User: The target is a HEPN domain protein from Methanobrevibacter.

Target sequence: MNMDEVNGYMDLAVEELSMAQILFDAGKYRGSVTHSYYAMFDAAKALLLMHDFVSKKHDTILTQFSKDYVLEDDFSQDIYQHYSDAKKLRRKSSYDFTVNFNKQEALDCLVHAEEFIAEARRFL

Starting minibinder: MPENLSPDEQEEAEYRYEAAVKLQSYAFVALKAGNERLAAVYLRMARRYGPEFVELFKREYLQ

In silico complex, binder last:
């Protein structure tokens, strides 16, 4: 386990959250939602690296995260569900460019990403 | 969603979408800062993922 790499993923997660906020404030909701998802994904990768687990695959990260942190530890199920839901939305929006995002949907994703990172920090 | 895509093809399509959208995010921020040269670099990179991203950018960022 390399704590510099773990901290690196957390720094990337915070960077993604910052970009999500910038885009949200500018009314660019598709971009904001995309960066909010990546904030959660990068934080999940940081926590899994604490267990020496590495993958590039989004489904694999979600599944292993649920096992290691929700089932076998005390990561909040509700906060995990935010990440799971964002991943489903990621898939849908990647195949259907007519999917639009309103302000409230982008705000929810942004808040969920903030909550996910805060919960993830409890394990570092 | 195309129902005939394999799991690997689905993941690649999702990756291409997100890579292009993130580059377009950086282009938008560069434009807001007045750096048209940097924005053009990011947009050129995003366009290489597919022509559909040109129309996506126009809809999301230029309107």

The structures and outcomes here come from a predictive model, not from binding measurements.

In the first round, what's the predicted binding outcome of Val29Leu/Tyr61Ser? Binder Val29 rests on target Met19, and Tyr61 on target Lys28.

Expert: A reduction. Leu29 adds target Ile22 and Ser61 hydrogen-bonds to Lys28, but contacts with target Tyr95 and Phe97 are lost elsewhere. The starting design remains the reference.

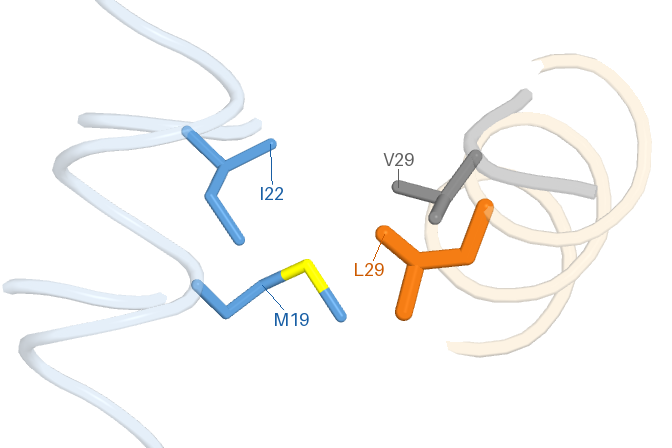
Val29Leu beside target Met19 and Ile22, with the old side chain gray, the new one orange and the target blue. Throughout, dashed lines are the polar contacts of just the one model drawn; the discussion ignores those that don't recur across predictions.

User: Consider Gln10Tyr/Glu11Asp/Ser25His. These positions respectively contact target Tyr95, His58 and Arg90, and Leu23 and His35. Does it raise, lower or preserve predicted binding?

Expert: Lowers it sharply, with no reliable pose. Histidine may be too bulky for serine's place against His35.

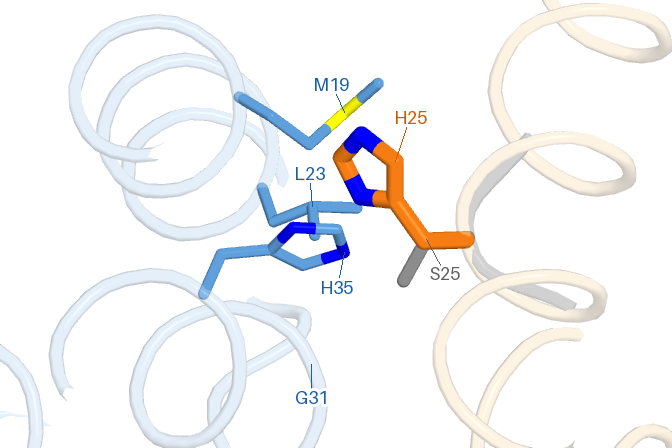
Ser25His overlaid on the earlier pose, near target Leu23 and His35.

User: Is Glu11Ser/Lys22Glu/Phe28Tyr predicted to be deleterious? Glu11 and Lys22 form salt bridges with target Arg90 and Glu16, while Phe28 lies against target Leu23, Ala26 and Lys28.

Expert: Yes, severely, and the model cannot place the binder confidently. Removing both bridging charges and putting an acid near Glu16 could explain it.

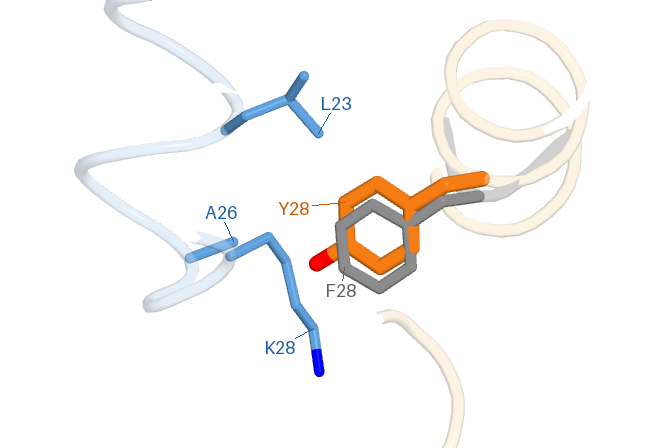
Phe28Tyr with target Leu23, Ala26 and Lys28.

User: What's the expected outcome of Asp8Lys/Ser25His? Asp8 pairs with target Lys57, and Ser25 hydrogen-bonds to target His35.

Expert: A large reduction, with no dependable pose. A second setback involving His25 suggests crowding, though Lys8 could also repel Lys57.

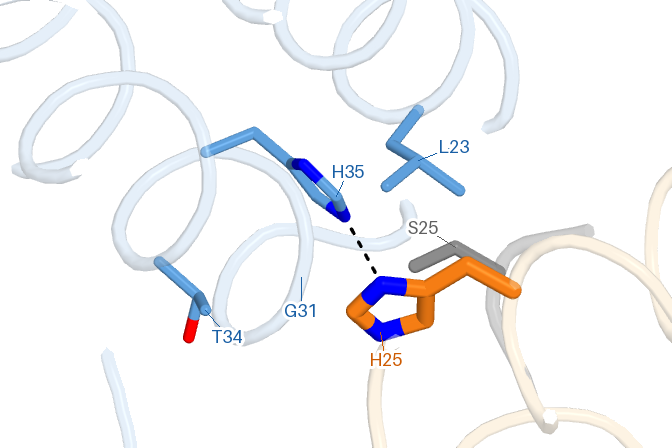
Ser25His among target Leu23, Gly31, Thr34 and His35.

User: Consider Ala13Leu/Val29Ala, at positions touching target Tyr95 and Met19. Which way does predicted binding move?

Expert: Down. The pose changes, and neither new residue keeps a stable contact. Alanine is probably too short to reach Met19.

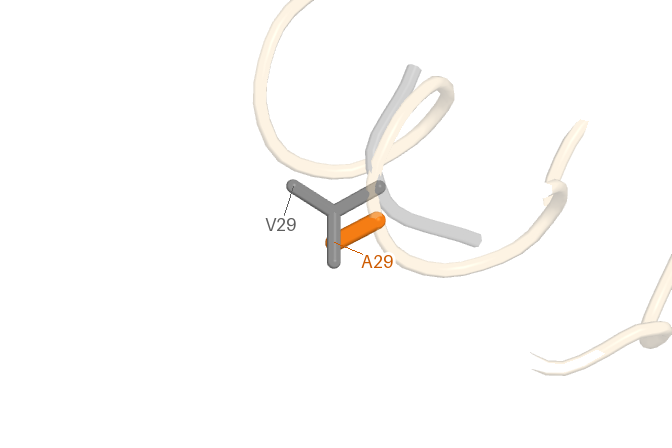
Val29Ala with the old binder overlaid on the new pose and no target residue close enough to draw.

User: Is Met1Trp/Glu60Trp/Tyr61Ala deleterious in the model? Met1 touches target Arg91 and Tyr95. In the third helix, Glu60 pairs with target Arg30 and Tyr61 meets target Lys28.

Expert: Yes, strongly, leaving no trustworthy pose. Giving up both an acid and a ring may loosen that helix's hold.

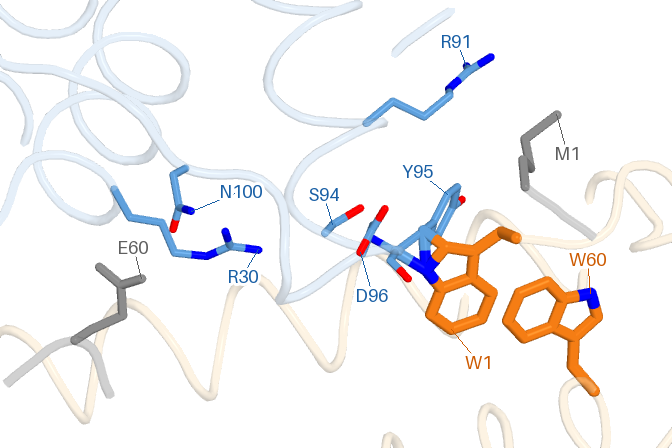
Met1Trp and Glu60Trp with target Arg30, Arg91 and Tyr95.

User: What's the predicted outcome of Tyr26Glu/Leu56Tyr? Tyr26 covers target Met19, and Leu56 sits against target Arg30 and Phe97.

Expert: A steep reduction, with placement uncertain. A charge probably suits Met19 poorly, and tyrosine may crowd position 56.

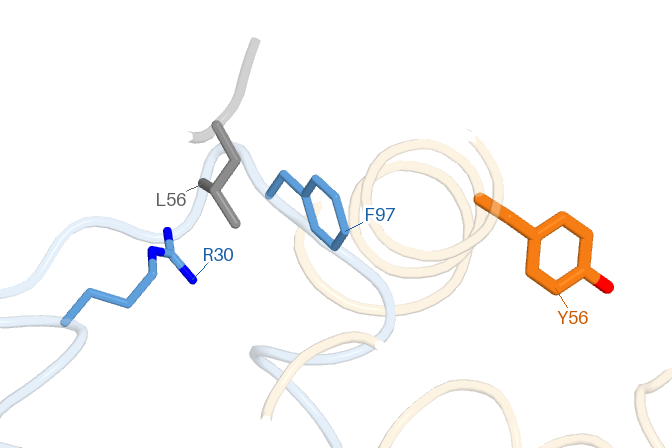
Leu56Tyr overlaid on the earlier pose, beside target Arg30 and Phe97.

User: Consider Gln10Phe/Tyr17Asp/Glu18Tyr. Gln10 bonds to target Tyr95; Tyr17 meets target Arg30, Ser93, Ser94 and Phe97; Glu18 engages target Tyr38 and Arg90. Is predicted binding raised, lowered or preserved?

Expert: Lowered. Phe10 has no lasting partner, Asp17 turns to Tyr95, and Tyr18 hydrogen-bonds to target Glu16 and Asp42. These bonds apparently cannot replace Tyr17's packing and Glu18's salt bridge.

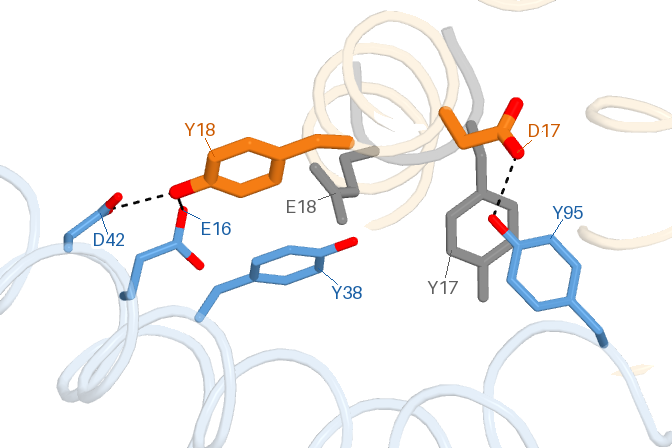
Glu18Tyr and Tyr17Asp with target Glu16, Tyr38, Asp42 and Tyr95, the old binder overlaid on the new pose.

User: Is Leu5Phe/Tyr61Arg expected to be deleterious? Leu5 leans on target Tyr95, and Tyr61 on target Lys28.

Expert: Yes, markedly. Phe5 keeps Tyr95, but Arg61 only grazes Lys28, perhaps because their positive charges repel.

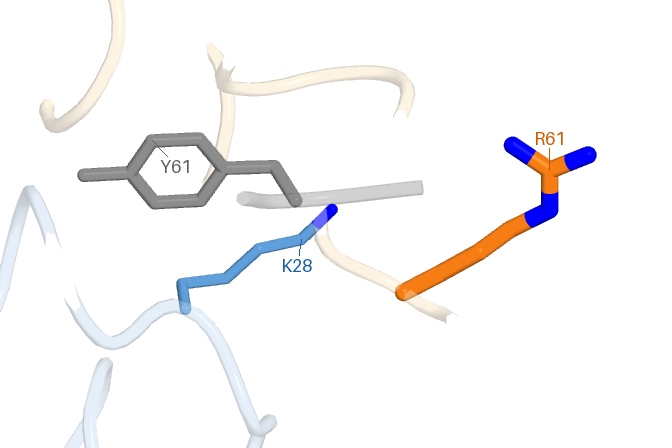
Tyr61Arg near target Lys28, with the old binder overlaid on the new pose.

User: What's the computed outcome of Glu14Asp/Tyr15Phe? Glu14 bridges target Arg90 and Arg91 and touches Ser94 and Tyr95, while Tyr15 just brushes Arg90.

Expert: No meaningful shift, so the reference stays. Phe15 makes no steady contact. Asp14 touches target His58 and keeps only the Arg90 bridge, which may be enough.

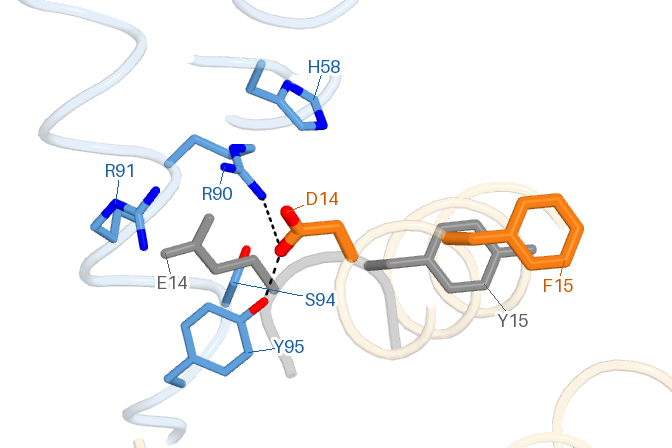
Glu14Asp and Tyr15Phe with target His58, Arg90 and Arg91.

User: Consider Arg48Lys/Leu56Gln. Arg48, in the second helix, has no regular target partner, while Leu56 meets target Arg30 and Phe97. Does predicted binding rise, fall or hold?

Expert: It rises, making this the reference. Lys48 stays off the interface, Gln56 touches Phe97, and binder Glu18 gains a hydrogen bond to target His58. Other contacts disappear, so the gain has no clear explanation.

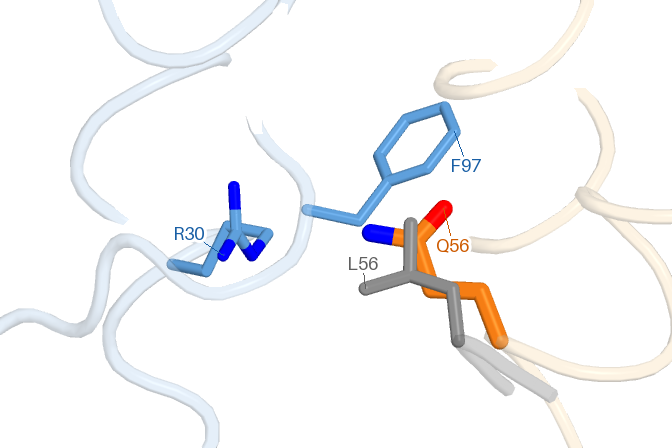
Leu56Gln beside target Arg30 and Phe97.

User: Is Glu18Asp/Glu36Ile/Glu52Gln predicted to be deleterious? Glu18 now contacts target Tyr38 and His58, Glu36 has no stable contact, and Glu52 touches target Phe97.

Expert: No, it is highly advantageous and becomes the reference. Asp18 hydrogen-bonds to Tyr38 and bridges target Arg90, while binder Glu14 packs against target Arg90, Arg91 and Ser94. Gln52 keeps Phe97, and Ile36 stays off the interface. The shorter acid may seat the first helix better, though no substitution is tested alone.

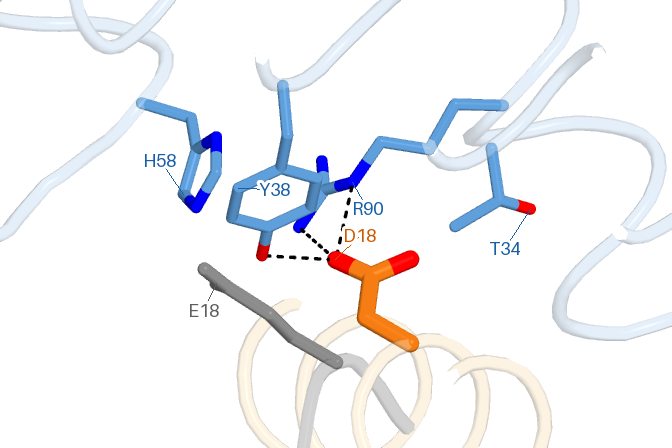
Glu18Asp with target Tyr38, His58 and Arg90.

User: What's the predicted outcome of Ala13Leu/Glu14Gln/Glu60Phe? Ala13 skims target Ser94, Glu14 bridges target Arg90 and Arg91, and Glu60 bridges target Arg30.

Expert: A large reduction. Leu13 has no steady partner, Gln14 still touches Arg90 and Ser94, and Phe60 scarcely reaches target Lys28. Losing the salt bridges is the likely cost.

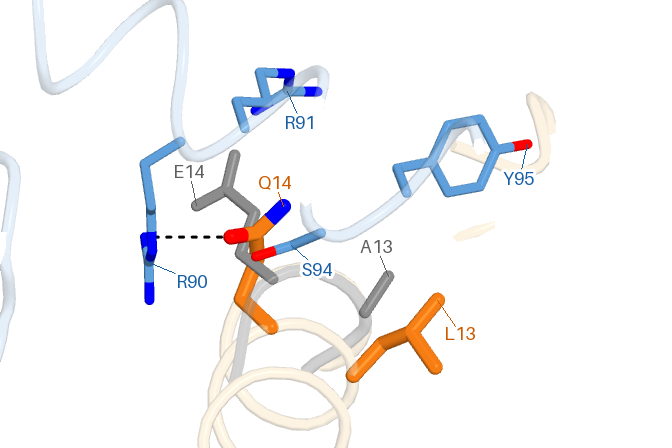
Glu14Gln and Ala13Leu with target Arg90, Arg91 and Ser94.

User: Consider Glu11Gln/Asp18Ser/Lys32Arg. Glu11 touches target Lys57, Asp18 holds target Tyr38 and Arg90, and Lys32 lacks a partner. What happens to predicted binding?

Expert: It falls sharply. Gln11 moves to target Thr34, Tyr38 and Arg90, while Ser18 and Arg32 make no stable contact. Removing two acids probably weakens the hold on this basic patch.

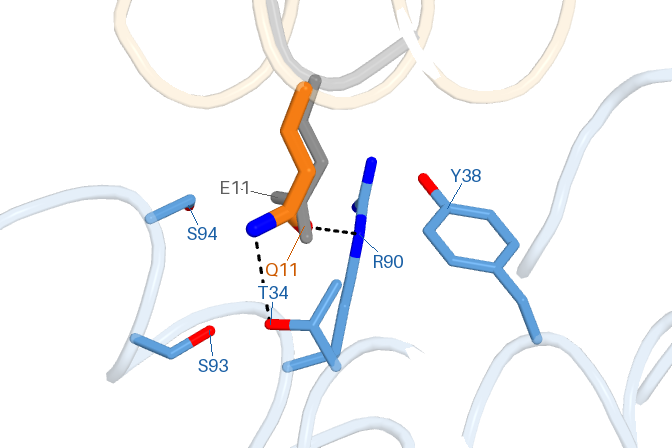
Glu11Gln with target Thr34, Tyr38 and Arg90, the old binder overlaid on the new pose.

User: Is Phe28Ile/Glu60Tyr deleterious in the model? Phe28 spans target Leu23, Ala26 and Lys28, and Glu60 pairs with target Arg30.

Expert: Yes, very. Ile28 loses Ala26, and Tyr60 finds no lasting partner. All three aromatic replacements of Glu60 fare badly, suggesting its charge matters.

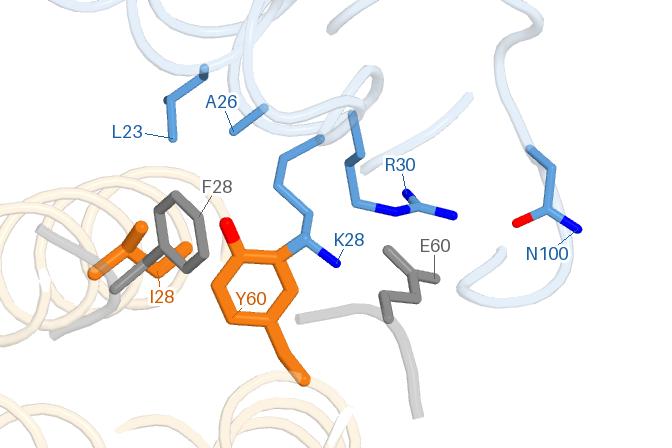
Phe28Ile and Glu60Tyr with target Leu23, Ala26, Lys28 and Arg30.

User: What's the expected outcome of Phe28Lys/Gln56Leu/Tyr61Phe? Phe28 occupies that same patch, Gln56 now touches target Arg30, and Tyr61 meets target Lys28 and hydrogen-bonds to the backbone of target Gly31.

Expert: A large reduction, without a credible pose. The binder's new lysine may repel the target's Lys28, and Phe61 lacks the hydroxyl for that bond.

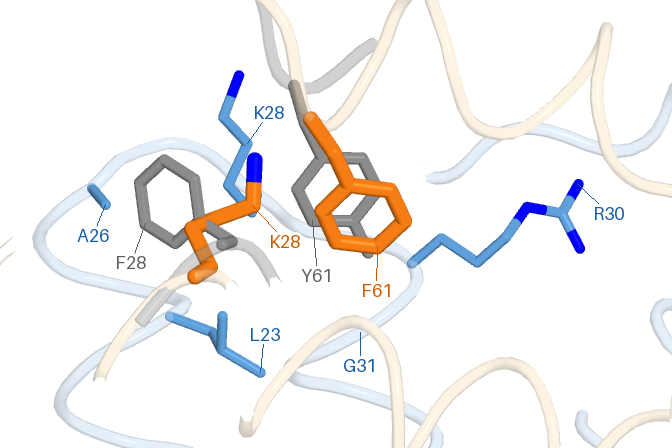
Phe28Lys and Tyr61Phe with target Leu23, Lys28 and Gly31.

User: Consider Pro2Asp/Asp18Leu/Val29Ile. Pro2 touches target Tyr95, Asp18 bonds to target Tyr38 and Arg90, and Val29 rests on target Met19. Does it raise, lower or preserve predicted binding?

Expert: Lowers it greatly. Asp2 loses Tyr95, and Ile29 keeps Met19. Leu18 packs against target Tyr37, Tyr38 and Arg90, but packing seems a poor substitute for the acid's bonds.

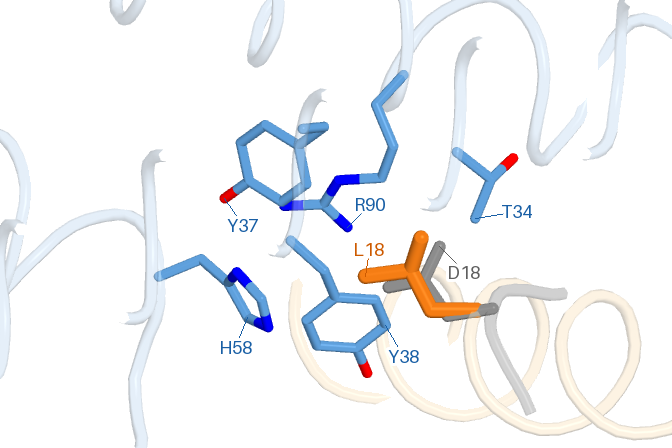
Asp18Leu with target Tyr37, Tyr38 and Arg90.

User: Which design is best overall?

Expert: The one carrying Glu18Asp/Glu36Ile/Arg48Lys/Glu52Gln/Leu56Gln, from rounds 11 and 12. It is predicted to bind far better than the start, with a confidently modelled interface.

Final sequence: MPENLSPDEQEEAEYRYDAAVKLQSYAFVALKAGNIRLAAVYLRMARKYGPQFVEQFKREYLQ

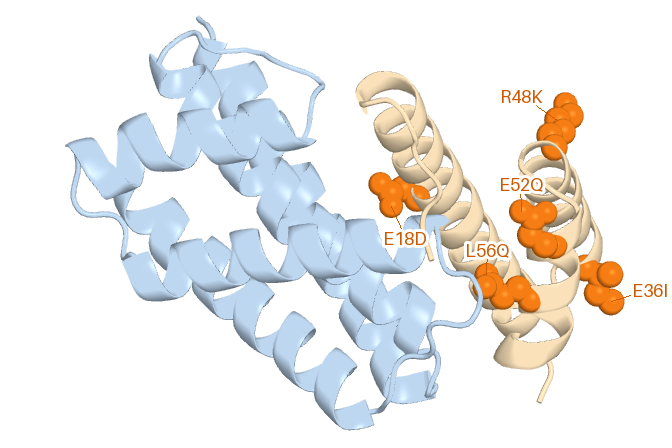
The final complex, with the target pale blue, the binder pale orange and side chains that differ from the start as orange spheres.

User: What does this target want from a binder?

Expert: The predictions favor acids facing its arginines: binder Asp18 at Arg90 and Tyr38, Glu or Asp at 14 near Arg90, and Glu60 at Arg30. They also favor keeping Glu11 near target Lys57 and Lys22 opposite target Glu16.

Around these, the preferred binder keeps Tyr17 against target Arg30, Ser93 and Ser94, a small Ser25 at target His35, Tyr26 and Val29 over target Met19, and the rings of Phe28 and Tyr61 beside target Lys28. Glutamines suit binder positions 52 and 56.

Since substitutions always come in groups, each preference is an inference. The predictions argue against neutralizing those acids, adding bulk at binder positions 13 or 25, and placing positive charge beside target Lys28.